Scientist: The starting design is a nanobody against an alpha/beta hydrolase from Bacteroides cellulosilyticus, with both chains numbered sequentially.

Target: KKTLSDAEQAIRMIRQHAKEWGINPNQVGVMGASAGGHLAASLSTLYSSDETRPDFQILLYPVISMVPGITHGGSRKNLLGDNPTKELEDAYSLERRVSPRSPQAFIVLSADDGAVPPMNSIGYFLALNQQKVPVSMHIYPIGGHGWGFRDNFTYKRQWTEELEKWLRDGVKFEKK

Starting nanobody: EVQLVESGGGLVQAGGSLRLSCVASGITVSTTMLAWYRQPPGNERDWVATILFGFTNYADSVKGRFTVSRDNAKNTLYLQMNSLEPEDTATYYCWDVLRDIWGQGTLVTVSS

Here is the predicted structure of the unmutated complex.
């Protein structure tokens, strides 16, 4: 909760200073990987105001769910403690917090991810799609977890090229 | 409207087998994230298994003994329970994870 509040303040500051910094305040996105993906998706589902709502989200093999058997156990323990209530688990299972106003999403992952089960990304994709939120997802057959922008990831060129295309052609921003 | 109806529970001796059914309406089981949970008497619900497309995960306590499957023509989720133990005694529920919809449950009692 404290980390989410700090991240929301960062978005607020970026938008408040947008003109001064030469930034388009309607094109502020978030990006996160693994556990950081849960924070990025939290900003996108649990935002406190329109000012702190990101305009798009980019998620790399993200933790999304806190449901046992779907979640990443270490992330669940760090966020919720050892024996969370069902209510707390539900509140931070972000696949269940998507609304029609959730920001459009780009998601990438590997099918063989042994640390963060692919059901995290797939469940989030389904929830976004059900709410009619534009979402693009790319699942690569191998790579495990944590590859990011590393050159030795077999599909680095593919996923980064898809992201570039998505940012240029796929993401839709509100016209002024 | 989404509805989930479990059946197939009953009394069985330790070492025996049962197959539970969860008949769904208002959703398509082959494309829905579904889970089995169980609630032992006097305890909270415990996760048993989850299925989405070709992905399945099982709790350590049931791995190798329980298997989830689907019959798409009948829009039904199954839980095949083998080598049952008294600690498997519980009310078993199916759950539509994204919609947060539970069935009414079916009681399984495993006697020693």
């Amino acid at each position: 909760k404290k980390t989410l509040s700090d991240a929301e303040q960062a978005i607020r500051m970026i938008r408040q200073h947008a003109k001064e910094w030469g930034i388009n305040p309607n094109q502020v996105g978030v990006m996160g990987a693994s556990a950081g993906g849960h924070l990025a998706a939290s900003l996108s589902t649990l935002y406190s105001s329109d000012e702190t709502r990101p305009d798009f989200q980019i998620l790399l093999y993200p933790v999304i769910s806190m449901v046992p058997g779907i979640t990443h156990g270490g992330s669940r323990k760090n966020l919720l403690g050892d024996n969370p209530t069902k209510e707390l688990e539900d509140a931070y299972s972000l696949e269940r917090r998507v609304s029609p106003r959730s920001p459009q999403a780009f998601i990438v992952l590997s099918a063989d991810d042994g640390a963060v089960p692919p059901m995290n990304s797939i469940g989030y994709f389904l929830a976004l799609n059900q709410q009619k939120v534009p979402v693009s997802m790319h699942i690569y057959p191998i790579g495990g977890h944590g590859w990011g922008f590393r050159d030795n990831f077999t599909y680095k060129r593919q996923w980064t090229e898809e992201l570039e295309k998505w940012l240029r052609d796929g993401v839709k921003f509100e016209k002024k | 409207e989404v509805q989930l109806v479990e059946s197939g529970g009953g009394l069985v001796q330790a070492g025996g087998s049962l197959r539970l059914s969860c008949v769904a309406s208002g959703i398509t089981v082959s494309t829905t994230m579904l889970a089995w949970y169980r609630q032992p008497p006097g305890n909270e619900r415990d996760w048993v298994a989850t299925i989405l497309f070709g992905f399945t995960n099982y709790a350590d306590s049931v791995k190798g003994r329980f298997t989830v499957s689907r019959d798409n023509a009948k829009n039904t989720l199954y839980l095949q329970m083998n080598s049952l133990e008294p600690e498997d005694t519980a009310t078993y529920y199916c759950w539509d994870v994204l919609r947060d919809i539970w069935g009414q449950g079916t009681l399984v009692t495993v006697s020693s």

How does it sit?

Colleague: All structures and outcomes here are computed, not measured. The binder's CDR2 residues T50, L52, F53 and F55, with M33 of CDR1, cover a hydrophobic patch formed by target I70, P118, M119, I122 and L126. Framework W47 and CDR3 W95 rest against the target's V67–G69 loop, where binder N57 hydrogen-bonds to the G69 backbone. In CDR3, L98 meets target E95, and D100 forms a salt bridge with target R96 near the like-charged D90.

Scientist: The first round combines N57L and W95M. Is that worth pursuing for binding?

Colleague: No, predicted binding is far worse, so the starting design stays. Leucine cannot make N57's side-chain hydrogen bond, and methionine replaces the broad ring against target V67. The variant has no reliable placement, and the two swaps can't be separated here.

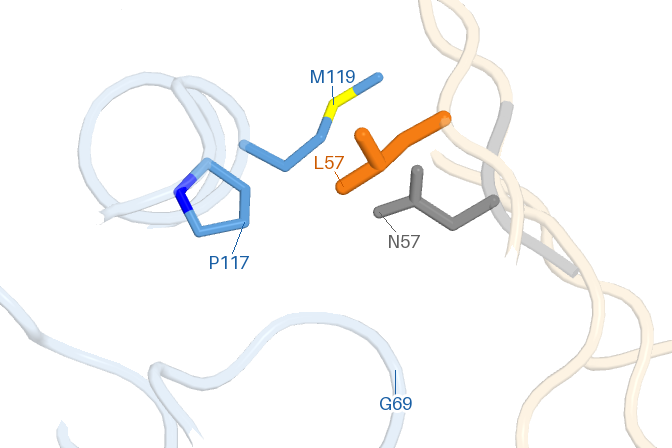
N57L near target G69, P117 and M119, with the old side chain gray, the new one orange and target residues blue. The close-ups each come from a single predicted structure, whose polar contacts are dashed; the text follows the consensus of the predictions, so the two can differ.

Scientist: Do V97D and R99K, both in CDR3, favour binding or disfavour it?

Colleague: They favour it in the prediction, making this the current lead. V97 only grazed the target, whereas D97 lies against target E95 despite their like charges. K99 makes no lasting contact, where R99 brushed target Q130. Binder D100 gains a salt bridge with target K86, which may contribute, but neither swap can take the credit alone.

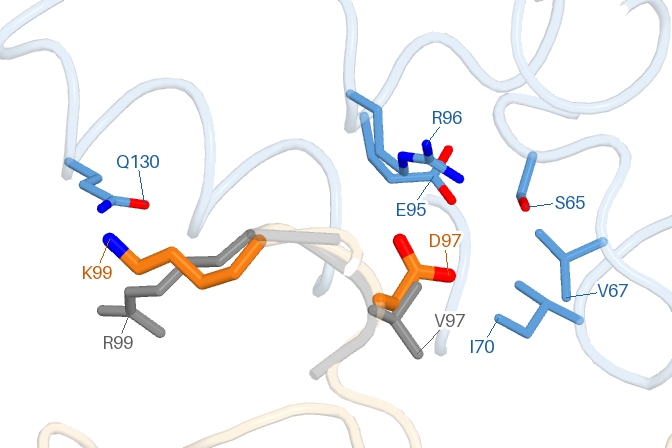
V97D and R99K, with target residues including E95, R96 and Q130.

Scientist: Is the interaction likely to be reinforced by T50I?

Colleague: Yes, it is predicted to be, and the swap joins the current lead. Isoleucine keeps threonine's contacts with target I70 and M119 and also reaches G69. Replacing a hydroxyl with more hydrocarbon probably suits this greasy spot. Binder W95 now touches target R96, although D100's bridge to K86 disappears.

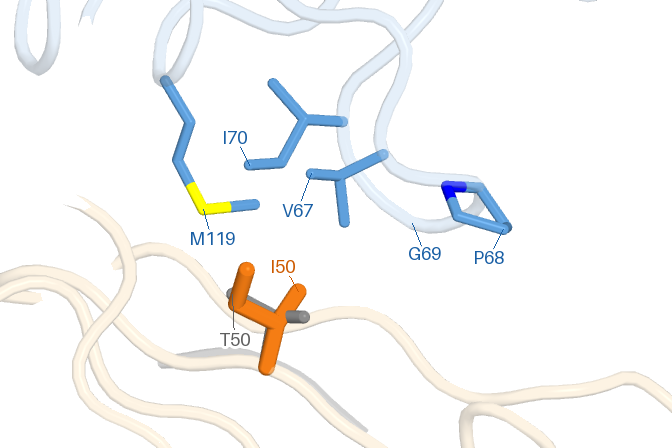
T50I beside target G69, I70 and M119.

Scientist: True or false: with M33V and F55V, the binder no longer binds as well as the current lead.

Colleague: True, by a wide predicted margin, so both are dropped. M33 lay against target I70 and M119, but valine only skims I70 and G123. F55 spanned target P118, M119 and I122, and valine retains just M119. Shrinking both probably leaves the patch poorly covered.

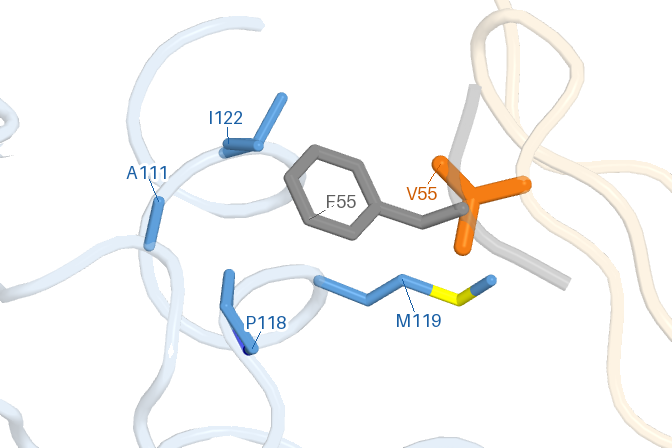
F55V facing target P118, M119 and I122.

Scientist: Is the variant with L52Y and D97P a stronger binder?

Colleague: No, it is predicted to be far weaker and is set aside. In the current lead, L52 touches target M119, I122 and L126, while D97 also forms a salt bridge with target R96. The variant docks differently, with Y52 against target I14 and I23, and P97 against W21. A bulkier ring or a constrained CDR3 backbone could have disrupted the original fit.

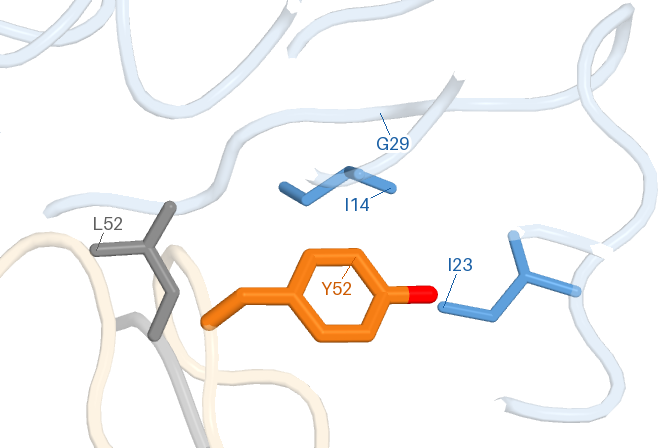
L52Y near target I14, I23 and G29, with the old binder laid onto the new pose.

Scientist: Do F53L and L98Y help or hurt?

Colleague: They hurt predicted binding, and the current lead stands. L53 mostly loses phenylalanine's contact with target I122. Y98 keeps target E95 and hydrogen-bonds to the G123 backbone, but gives up leucine's contacts with L126 and A127. Binder M33 also leaves target M119. The new bond apparently doesn't cover the combined losses.

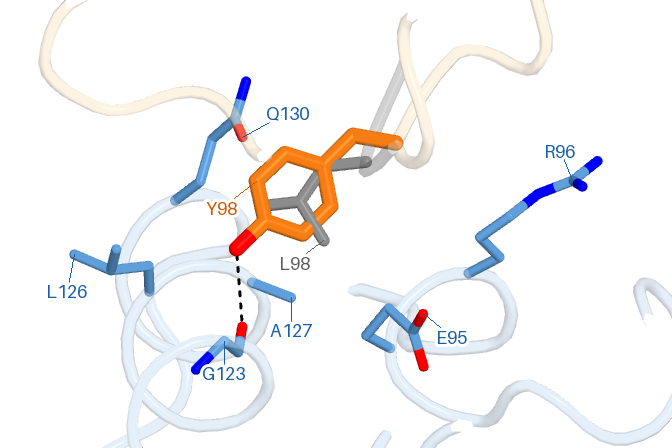
L98Y among target E95, G123, L126 and A127.

Scientist: This round has I50T, L52I, D97S and L98I. Worth pursuing?

Colleague: No, it is modelled to bind worse, with a shifted pose, so none is kept. T50 loses target G69 and I70, and S97 loses aspartate's contacts with E95 and R96. I52 touches the same residues as leucine, while I98 trades target E95 for Q130. A new salt bridge from framework D46 to target K86 doesn't rescue the combination.

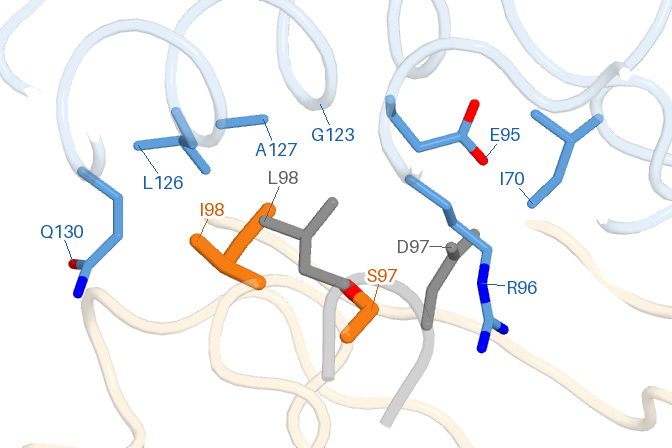
L98I and D97S near target E95, R96, L126, A127 and Q130.

Scientist: Do T31N, M33I, D97N and L98F together favour binding?

Colleague: They do, by prediction, and all enter the current lead. T31 only brushed target L126, whereas N31 makes a backbone hydrogen bond to Q130. I33 keeps target I70 but loses M119. N97 gives up the salt bridge, yet removes the like charge beside target E95 and hydrogen-bonds to it, adding a backbone bond to R96. F98 extends leucine's contacts to Q130. Binder D100 regains target K86, while L52 leaves L126. Charge relief and broader packing are plausible reasons, but no swap is isolated.

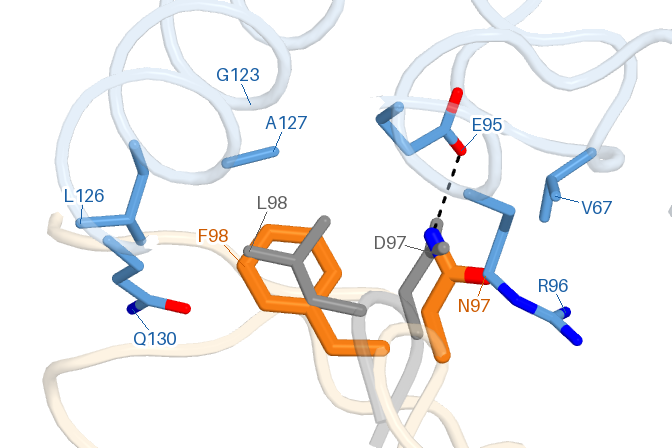
L98F and D97N with target E95, R96, L126, A127 and Q130.

Scientist: Is T56K likely to reinforce the interaction?

Colleague: No, the prediction leaves it about as it was, and T56 stays. Either side chain only grazes target M119, so this CDR2 position seems peripheral. Binder N57 picks up contact with M119, to no clear benefit.

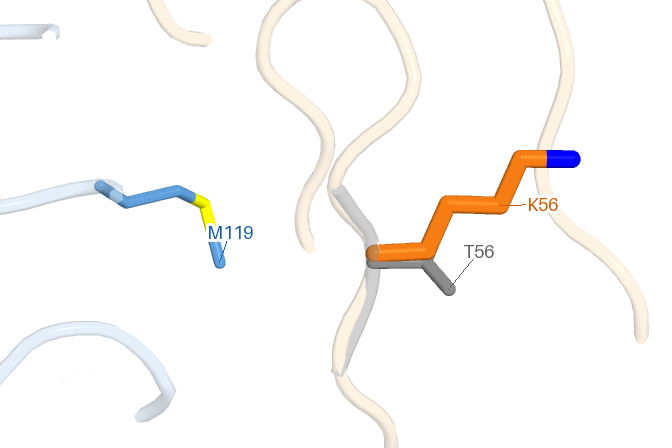
T56K next to target M119.

Scientist: True or false: with L52E, it binds less well than the current lead.

Colleague: True, according to the prediction, so leucine stays. Glutamate still touches target M119 and I122, and adds a hydrogen bond to the G123 backbone. Stripping water from a carboxylate among hydrophobic side chains probably costs more than that bond returns.

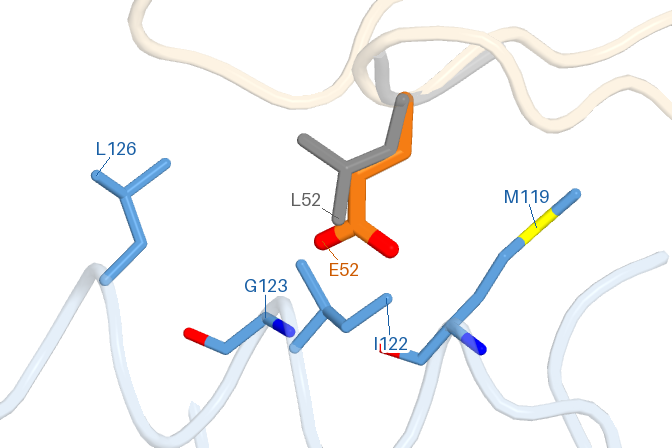
L52E among target M119, I122, G123 and L126.

Scientist: Is the F98Y variant a stronger binder?

Colleague: No, it is expected to bind about as well, and F98 remains. Tyrosine keeps target E95 and again bonds to the G123 backbone, but leaves L126, A127 and Q130. Binder F53 gains target L126, while N31 loses its bond to Q130. The exchanges seem to cancel.

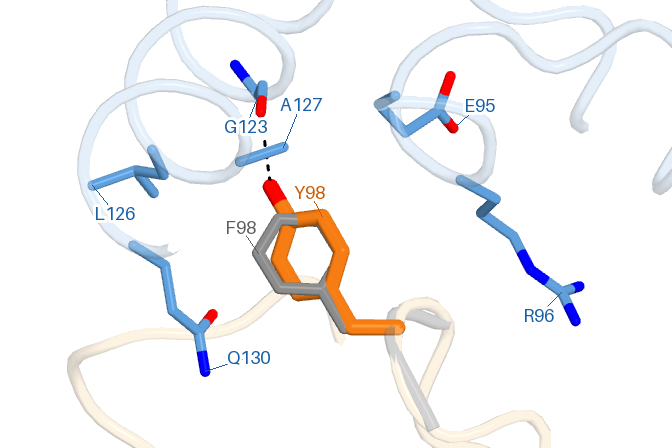
F98Y near target E95, G123, L126, A127 and Q130.

Scientist: Do N31Y, I33L, L52I and N57V help or hurt?

Colleague: They hurt predicted binding badly and are discarded. The swaps reshape side chains facing target I70, M119 and I122, and remove the asparagine that bonds to G69. With no dependable pose, the contacts can't say which matters most.

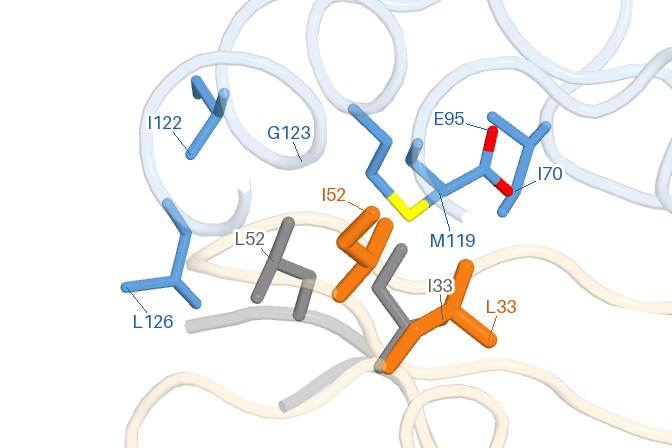
L52I and I33L near target I70, M119 and I122, with the variant laid onto the earlier design's pose.

Scientist: Is N31I with I50T worth pursuing?

Colleague: No, computed binding is worse, so the current lead holds. I31 loses the backbone bond to target Q130 and only brushes L126. T50 again lets go of target G69 and I70, keeping M119. That fits the earlier gain from isoleucine, though position 31 may contribute.

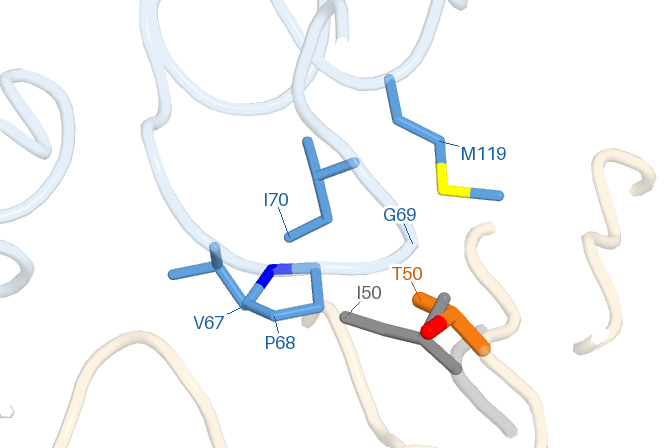
I50T beside target G69, I70 and M119.

Scientist: Does N57L alone favour binding or disfavour it?

Colleague: It strongly disfavours predicted binding, so N57 stays. Leucine reaches target I70 and M119, but loses both the contact and the hydrogen bond with G69. That suggests the amide anchors this loop in a way extra hydrophobic contact can't replace, consistent with both earlier variants lacking it.

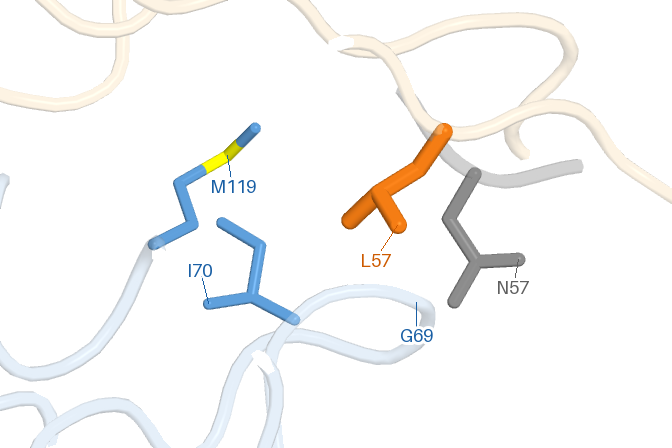
N57L near target G69, I70 and M119.

Scientist: Are T32A, I50R, F55D and D100Y likely to reinforce the interaction?

Colleague: No, they are predicted to undermine it severely, leaving no trustworthy pose, and none is kept. T32 only skimmed target L126. But R50 and D55 put charges where hydrophobic side chains met target M119, and Y100 cannot form the salt bridges to K86 and R96. Any of those could be responsible.

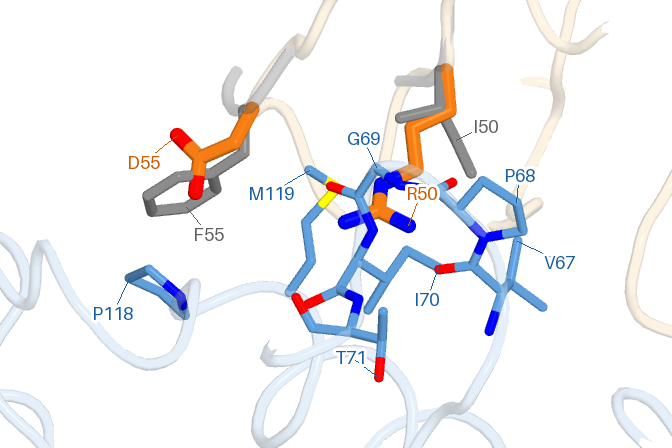
I50R and F55D near target I70, P118 and M119, with the variant laid onto the earlier design's pose.

Scientist: Which design is best overall?

Colleague: The one from round eight, carrying T31N, M33I, T50I, V97N, L98F and R99K relative to the start. Its predicted binding is far better than the starting design's, and its interface is modelled with confidence.

Final nanobody: EVQLVESGGGLVQAGGSLRLSCVASGITVSNTILAWYRQPPGNERDWVAIILFGFTNYADSVKGRFTVSRDNAKNTLYLQMNSLEPEDTATYYCWDNFKDIWGQGTLVTVSS

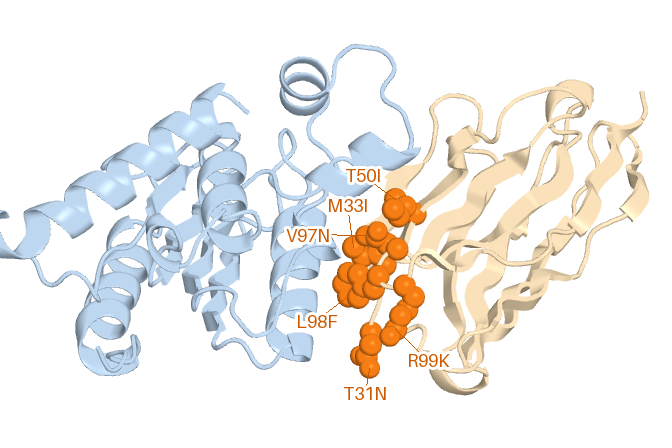
The final complex, with the target pale blue, the binder pale orange and side chains that differ from the start as orange spheres.

Scientist: So what does this target want from a binder?

Colleague: The predictions favour hydrophobic cover over target I70, P118, M119 and I122, supplied by binder I33, I50, L52, F53 and F55. They also favour N57's amide against the target G69 backbone. Single swaps support positions 50, 52 and 57 most directly. Binder W47 and W95 flank that loop, though neither was changed alone.

In CDR3, the best design places neutral, polar N97 by target E95 and R96, and acidic D100 between K86 and R96. Position 98 takes phenylalanine or tyrosine about equally, while position 56 tolerates lysine.

The predictions argue against replacing N57 with a hydrophobic residue, putting charge into the hydrophobic patch, or shrinking several of its covering side chains together. An extra hydrogen bond, such as the one to target G123, is no guarantee of a predicted gain.